The target was the CarD-like/TRCF RNAP-interacting domain-containing protein from Agathobacter.

Target sequence: MFEVGEYVLKIGNGVCRIDQIGHPDFAVGDKTQMYYYLVPEVKKGSKLYVPVEGAETKIRDVMTKEEAMELIGQFTRIEPLQVKVEKLREQEYKEAIRSGKPHCLVSVLKDLYNRRKARQDAGKKSTACDEKYFRMAEDELYTELAFALDKDIDDIPVMISEEFLNQ

Starting minibinder sequence: GISQEEVDRMLDEILVAAKRVLLMGNEESRRELEQLIEKYERRIKQEVDKDLPPGEHAKVTIEADMSEENGKSKVHLDMSIEVQ

Folding the sequences together gives this model.
């Protein structure tokens, strides 16, 4: 169980600060259900309301600095996500992001970066679907890396982009 | 607001649709599940927005997590709400 003021990794949204624990004013179902009120680091003007019951499938501790450095050292060795059937591409991105596993996020980002580069080389823009999942994976991975490494989140995109370009 | 009974009915319908996707695995069953989720996300959003200050809006997300444990298929439903 997490406490007010703690930072957690919210799967799908990145690092969040727990602002409150309580019963929201809006009425959805069981009024006795407790919620974590999460404020995402990438979007501090919003709040996420996640039920305390079952929250372990949605939030976890942020990785350690050592874990973050190990992941970065593995960037070039992590294979891009292998989408077998094109019509299932969006579902595969959803599943990888939903797993909450940093390796899976890197594999998604590598695949989407490769697709963006291939489209740019062909004079095309990225699709709305690709940009949606790129942003989702970036927000989750970048906020966690920045937090774990005690770095400005704005420095992370350059570092990650350079790693993908050196493949 | 939305009562627990109404929420339970919505989630039960989504659960049935998700189990159909596991059994059939075709495009129509997946589309049916997606449409049902979007329908109930909108309905819950409408009720939440009524309780929010002017200028604030909710985004409701319902996720169906389909997994396999010990050779059995399981479906788990999660709901979360974002307000901005």
């Amino acid at each position: 169980m997490f406490e007010v003021g703690e930072y957690v990794l919210k799967i799908g949204n990145g690092v969040c600060r727990i602002d409150q624990i309580g019963h929201p004013d809006f009425a959805v179902g069981d009024k006795t259900q407790m919620y974590y009120y999460l404020v995402p680091e990438v979007k501090k003007g919003s709040k996420l309301y996640v039920p305390v019951e079952g929250a372990e499938t949605k939030i976890r501790d942020v990785m350690t600095k050592e874990e973050a450095m190990e992941l970065i050292g593995q960037f070039t060795r992590i294979e891009p996500l292998q989408v077998k059937v094109e019509k299932l591409r969006e579902q595969e991105y959803k599943e990888a992001i939903r797993s909450g596993k940093p390796h899976c996020l890197v594999s998604v980002l590598k695949d989407l970066y490769n697709r963006r580069k291939a489209r740019q080389d062909a004079g095309k823009k990225s699709t709305a679907c690709d940009e949606k999942y790129f942003r989702m994976a970036e927000d989750e991975l970048y906020t966690e890396l920045a937090f774990a490494l005690d770095k400005d989140i704005d420095d992370i995109p350059v570092m990650i982009s350079e790693e993908f370009l050196n493949q | 607001g939305i009562s627990q009974e109404e929420v339970d009915r919505m989630l039960d319908e989504i659960l049935v649709a998700a189990k159909r996707v596991l059994l059939m695995g075709n495009e129509e069953s997946r589309r049916e599940l997606e449409q049902l989720i979007e329908k109930y996300e909108r309905r819950i959003k409408q009720e939440v927005d009524k309780d929010l200050p002017p200028g604030e809006h909710a985004k409701v997300t319902i996720e169906a997590d389909m997994s396999e444990e010990n050779g059995k298929s399981k479906v788990h439903l999660d709901m979360s709400i974002e307000v901005q």

All structures and changes in binding described here were predicted by computation, and none was measured.

## Variant 1: S3H and M79V

With S3H and M79V together, the binder was predicted to bind far worse than the starting design. Before the change, its loop residue Ser3 had only grazed target Gly29, and Met79, on its second strand, had lightly touched target Val28 and Pro51. The variant could not be placed reliably on the target, so its new contacts were unknown. Such light original contacts did not explain so large a loss, and neither mutation could be blamed individually. The starting design remained the parent, the best design so far and the basis of the next variant.

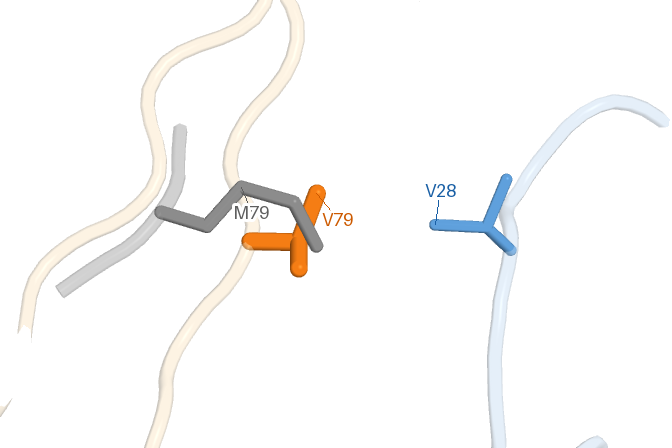
M79V is shown near target Val28, with the old side chain in gray, the new one in orange and the target in blue. These views use one predicted model apiece and draw its polar contacts as dashes; some don't hold up in repeat predictions, and the text doesn't count them.

## Variant 2: D65F

The mutation D65F, on the binder's first strand, left computed binding about the same. Asp65 had formed a salt bridge with target Arg98, whereas Phe65 rested against that arginine and target Thr57. Arginine can pair with a carboxylate or lie against an aromatic ring, and here one kind of contact may have made up for the other. The mutation was not kept.

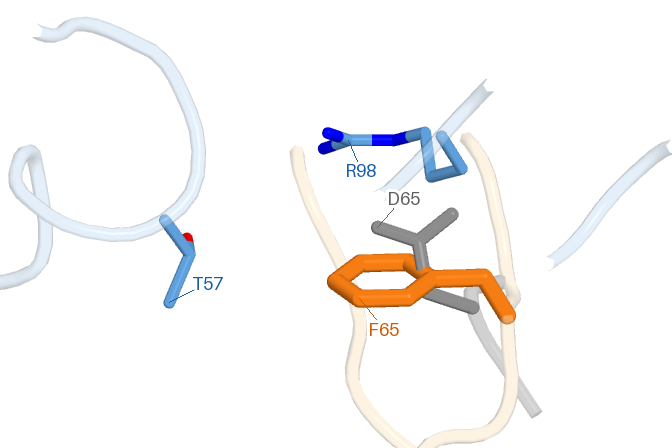
D65F is shown with target Thr57 and Arg98, with the old binder superimposed on the new pose.

## Variant 3: V7L

Computed binding went up with V7L, in the binder's first helix. Like the valine before it, Leu7 only brushed target Val28 and Gly29. Elsewhere, target Arg98 lost its hydrogen bond to the backbone of binder Ala64 and its salt bridge with binder Asp65, so the contacts did not account for the gain. Leucine generally suits a helix better than the beta-branched valine and may have steadied this part of the binder. This variant became the parent.

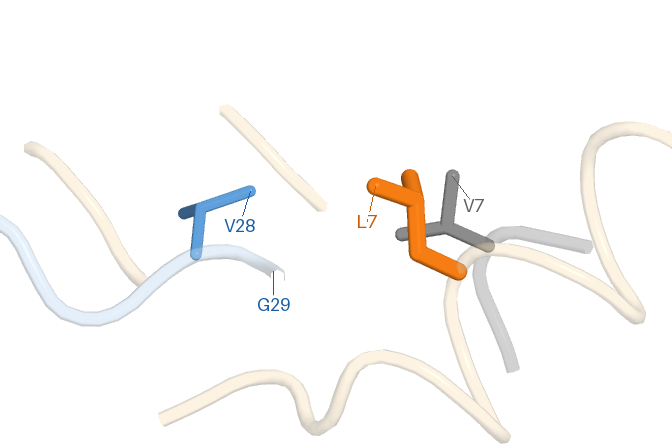
V7L is shown beside target Val28 and Gly29.

## Variant 4: I81A

The I81A variant was predicted to bind far worse than the parent. Ile81, on the binder's second strand, had lain against target Phe26 and Tyr49 while its backbone hydrogen-bonded to that of Tyr49. With alanine there, no dependable model of the complex emerged. Alanine can make the same backbone bond, so the loss suggested that the pairing of binder and target strands also needed a sizeable hydrophobic side chain against the aromatic rings. Ile81 was retained.

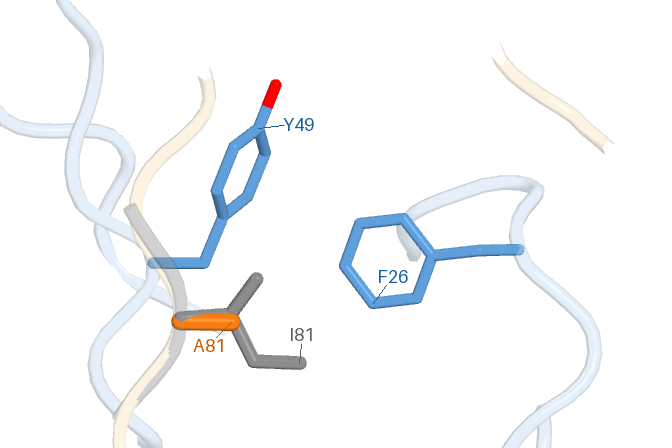
I81A is shown with target Phe26 and Tyr49, with the variant superimposed on the parent's pose.

## Variant 5: G1N

At the binder's N terminus, G1N lowered computed binding. Gly1 had made glancing contact with target Ala27, while Asn1 found no lasting partner. The neighboring binder residue, Ile2, lost its backbone hydrogen bond with Ala27, although binder Asp65 regained its salt bridge with target Arg98. The flexibility of glycine may have helped the terminus lie along the target loop. The parent was unchanged.

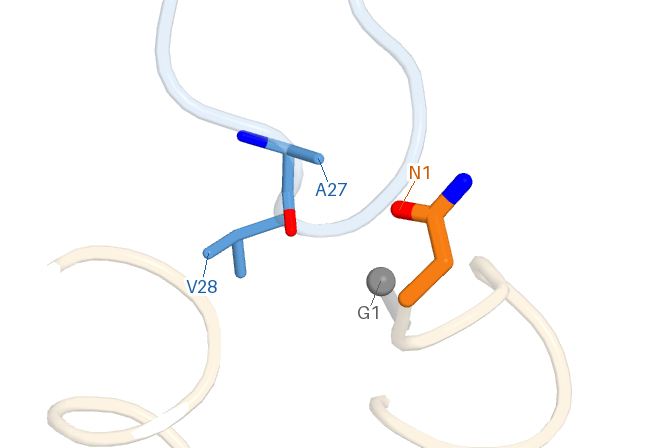
G1N is shown near target Ala27 and Val28.

## Variant 6: E82N

Computed binding went down with E82N, on the binder's second strand. Glu82 had formed a salt bridge with target Lys43, hydrogen-bonded to target Ser46, and rested against that serine and target Leu48. The shorter, neutral Asn82 preserved the hydrogen bond and the leucine contact but gave up the salt bridge and the packing against Ser46. The charge and reach of glutamate therefore seemed useful, and it stayed.

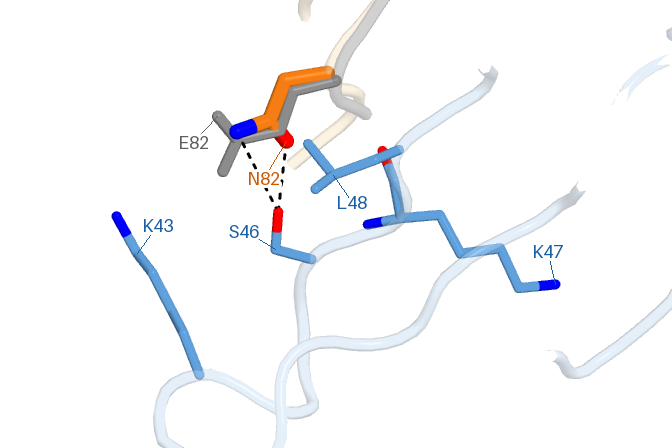
E82N is shown among target Lys43, Ser46, Lys47 and Leu48.

## Variant 7: V48I

The variant carrying V48I, in the binder's second helix, was predicted to bind better. Val48 had contacted target Phe26, and Ile48 reached target Val28 as well. The extra carbon probably allowed fuller coverage of this hydrophobic part of the target loop. More distant contacts shifted too: binder Asp65 settled against target Arg98, the backbone of binder Met66 gained a hydrogen bond to target Gln91, and binder Asp78 lost its packing against target Lys58. V48I joined V7L in the new parent.

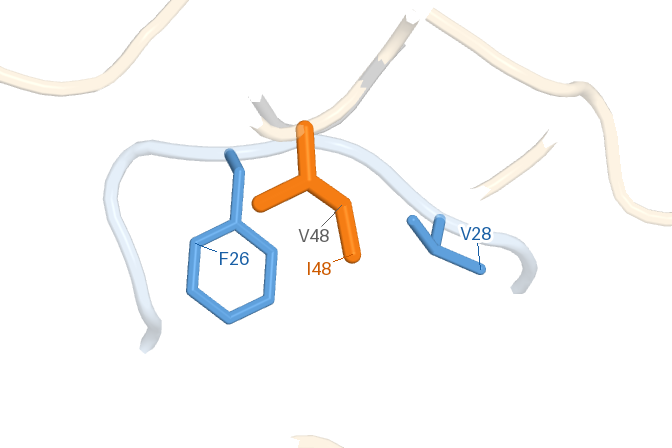
V48I is shown with target Phe26 and Val28.

## Variant 8: L7M

With L7M, computed binding fell steeply. Binder Met7 pressed against target Val28, which leucine had only skimmed, but binder Ile2 lost its backbone hydrogen bonds with target Ala27 and Gly29. Binder Asp65 also lost its packing against target Arg98 and, along with binder Glu63, formed a salt bridge with target Lys58. The longer methionine may have pushed the binder's N terminus out of register with the target loop, at a cost that the new contacts could not repay. Leu7 was kept.

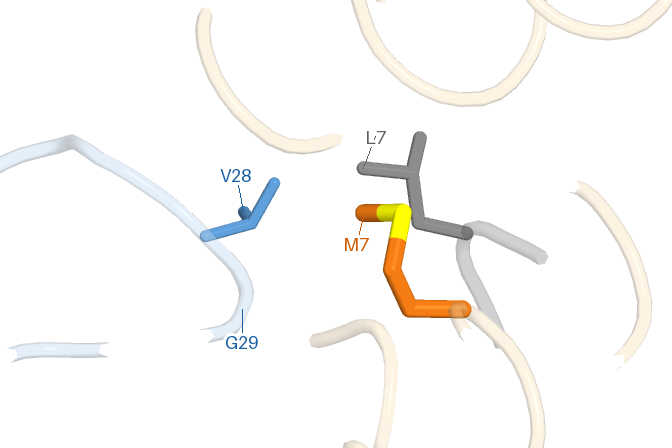
L7M is shown beside target Val28 and Gly29.

## Variant 9: E82K

The charge reversal E82K gave a variant predicted to bind far worse. In the parent, binder Glu82 had paired with target Lys43 and contacted target Ser46 and Leu48, but the variant had no reliable bound arrangement. A lysine here would presumably both forfeit the salt bridge and repel Lys43. That reading fitted the order of the predictions at this position, with negative glutamate ahead of neutral asparagine and positive lysine the most damaging. The mutation was discarded.

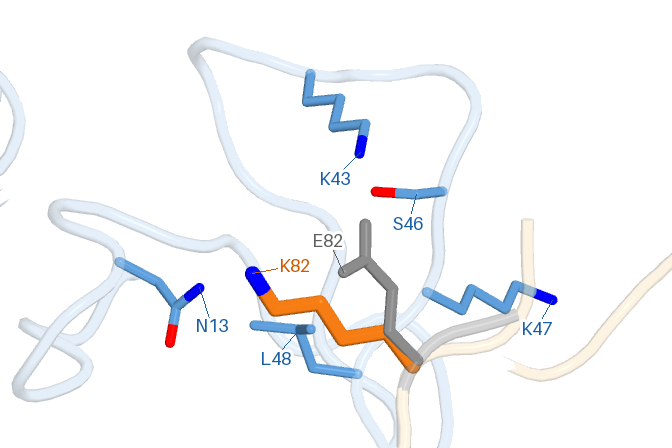
E82K is shown with target Asn13, Lys43, Ser46, Lys47 and Leu48, with the variant superimposed on the parent's pose.

## Variant 10: Q84F

Q84F, at the binder's C terminus, reduced computed binding. Gln84 had hydrogen-bonded to target Lys43 and leaned on target Ser46. Phe84 still touched the serine, but its ring could not replace the hydrogen bond, which may explain the decline at this polar site. Binder Asp78 regained its packing against target Lys58, apparently without enough benefit to compensate. The parent kept Gln84.

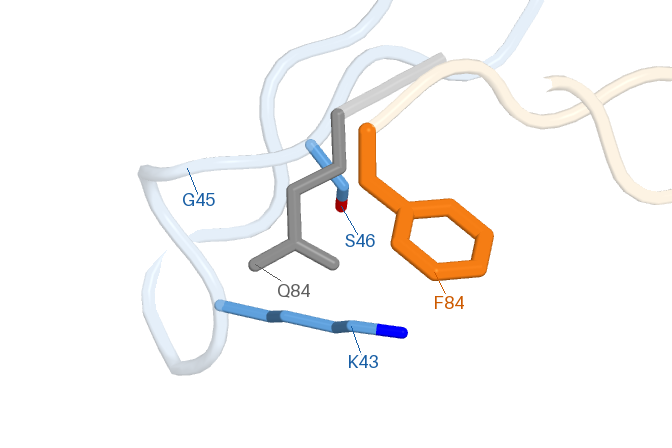
Q84F is shown near target Lys43, Gly45 and Ser46.

## Variant 11: S80D

Computed binding rose when S80D was introduced on the binder's second strand. Ser80 had lacked a consistent target partner, whereas Asp80 formed salt bridges with target Lys10 and Lys58. A carboxylate at this spot seemed to exploit positive charge that serine had left unused. In addition, binder Leu7 now sat against target Val28, and binder Glu63 paired with target Lys94. S80D was carried forward with V7L and V48I.

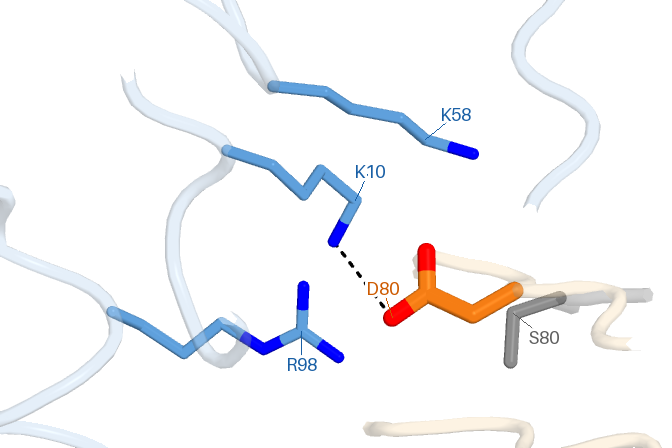
S80D is shown with target Lys10, Lys58 and Arg98.

## Variant 12: E38K

E38K, in the binder's second helix, made no appreciable difference to computed binding. Neither Glu38 nor Lys38 held a contact with the target, which probably explained why a charge reversal was tolerated here. The salt bridge between binder Glu63 and target Lys94 disappeared without evident penalty, suggesting that it contributed little. The mutation was not adopted.

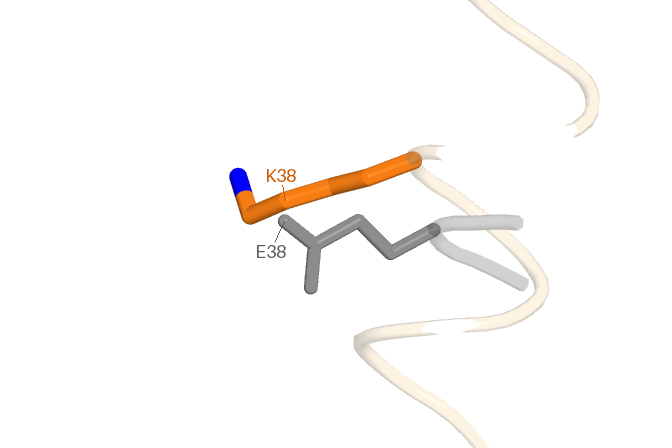
E38K is shown on the binder, with no target residue near enough to be drawn.

## Variant 13: I48L

The I48L variant was predicted to bind worse. Binder Leu48 contacted target Phe26 and Val28 just as isoleucine had, but nearby binder Asp51 no longer lay against Phe26, while binder Ile2 gained contact with Val28. Because leucine and isoleucine are the same size, the result pointed to shape. Taken with the earlier valine, it suggested that this position benefited from both the length and the beta branch of isoleucine, which was retained.

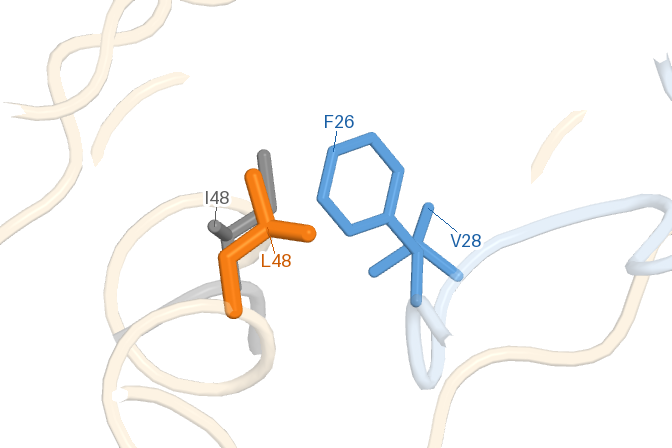
I48L is shown with target Phe26 and Val28.

## Variant 14: D65F and H76K

Together, D65F and H76K raised computed binding. Binder Asp65 had rested against target Arg98, while Phe65 lay against both Arg98 and target Lys94, and the backbone of binder Ala64 gained a hydrogen bond to Lys94. On the binder's second strand, His76 had made no persistent target contact, and Lys76 brought a positive charge close to Arg98, ordinarily an unfavorable arrangement.

Aromatic packing along the long side chains of the target helix offered a plausible explanation. However, D65F alone had been neutral in the starting design, where it replaced a salt bridge, and H76K was never tested alone. The gain could therefore be assigned only to the pair, and both mutations entered the parent.

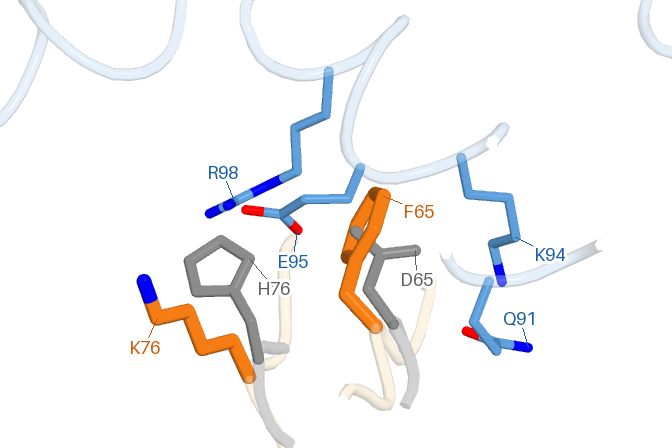
D65F and H76K are shown with target Gln91, Lys94, Glu95 and Arg98, with the old binder superimposed on the new pose.

## Variant 15: A64S

Computed binding was essentially unchanged by A64S, on the binder's first strand. Both Ala64 and Ser64 hydrogen-bonded to target Lys94 through the backbone, so the added hydroxyl seemed to offer the interface nothing. The parent kept alanine.

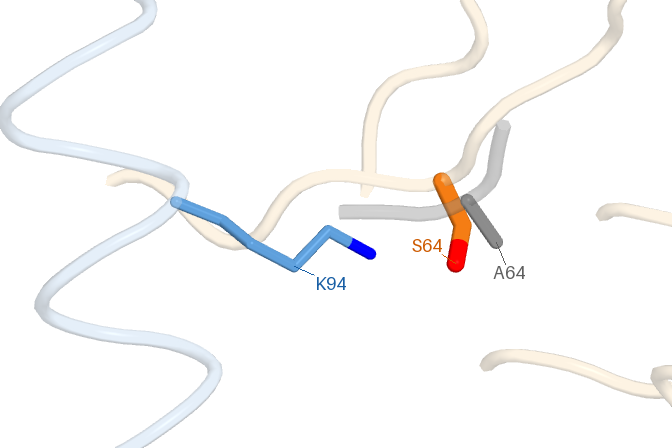
A64S is shown beside target Lys94.

## Variant 16: E68V

The E68V variant was predicted to bind about as well as the parent. Glu68, on the binder's first strand, had only marginal contact with target Val85, Lys87 and Leu88, whereas Val68 nestled against Leu88. This hydrophobic contact was perhaps too small or too exposed to matter, and the mutation was left out.

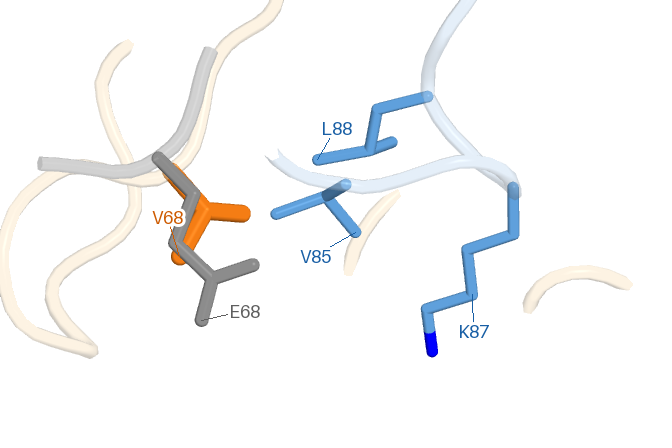
E68V is shown near target Val85, Lys87 and Leu88.

## Variant 17: L7G and Q84H

Combining L7G with Q84H sent computed binding sharply down. Binder Gly7 lost the contact that leucine had made with target Val28, while binder His84 touched target Ser46 as glutamine had. The salt bridge from binder Glu63 to target Lys94 was also lost. Glycine removes hydrophobic surface and tends to destabilize helices, making L7G a plausible cause, but the effects of the two mutations were not separated. Neither was kept.

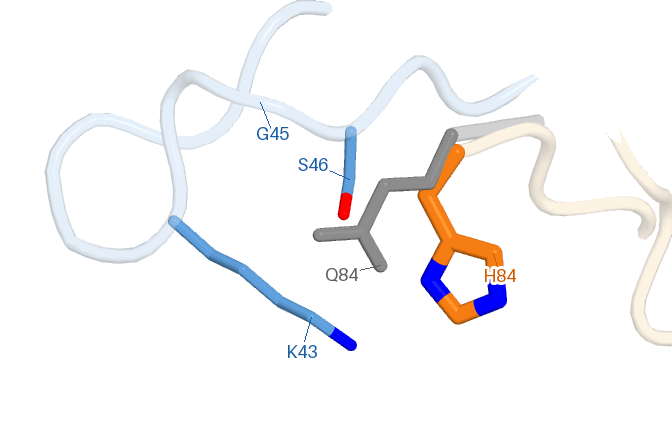
Q84H is shown near target Lys43, Gly45 and Ser46.

## The final design

The best design was variant 14, which carried V7L, V48I, D65F, H76K and S80D. It was predicted to bind far better than the starting design, and its interface was modelled with confidence.

Final minibinder sequence: GISQEELDRMLDEILVAAKRVLLMGNEESRRELEQLIEKYERRIKQEIDKDLPPGEHAKVTIEAFMSEENGKSKVKLDMDIEVQ

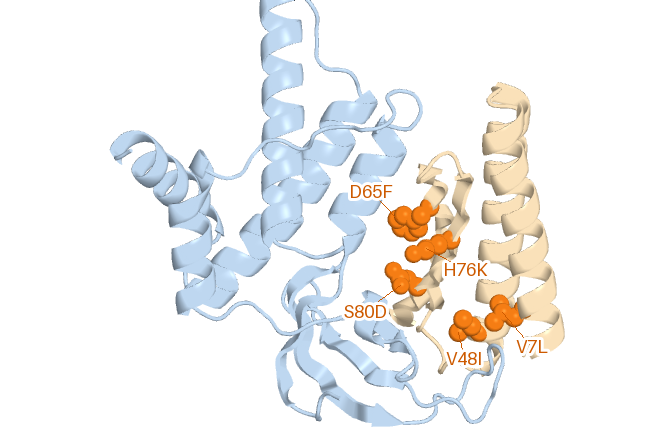
The whole final complex is shown with the target in pale blue, the binder in pale orange and the side chains that differ from the start as orange spheres.

## What the target wants from a binder

The predictions favored a binder strand paired with a target strand, through backbone hydrogen bonds from binder Ile81 and Val83 to target Tyr49 and Lys47, respectively. A bulky hydrophobic side chain at binder position 81 covered target Phe26 and Tyr49. Acidic residues were preferred on either side, with binder Asp80 facing target Lys10 and Lys58, and binder Glu82 facing target Lys43. At binder position 84, polar glutamine did better than phenylalanine, although its hydrogen bond to Lys43 was absent from the final model.

Along the target loop from Phe26 to Gly29, the predictions favored closely fitted hydrophobic side chains: isoleucine over valine or leucine at binder position 48, and leucine over valine or methionine at position 7. They also favored glycine at the binder's N terminus, with the backbone of Ile2 bonded to the loop. At target Lys94 and Arg98, binder Phe65 and Lys76 were favored as a pair, while the substitutions tried at binder positions 38, 64 and 68 made little difference.

The binder changes to avoid, according to the predictions, were trimming Ile81 to alanine, removing or reversing the charge of Glu82, and disturbing the backbone pairing of Ile2 with the target loop, even in exchange for new contacts elsewhere.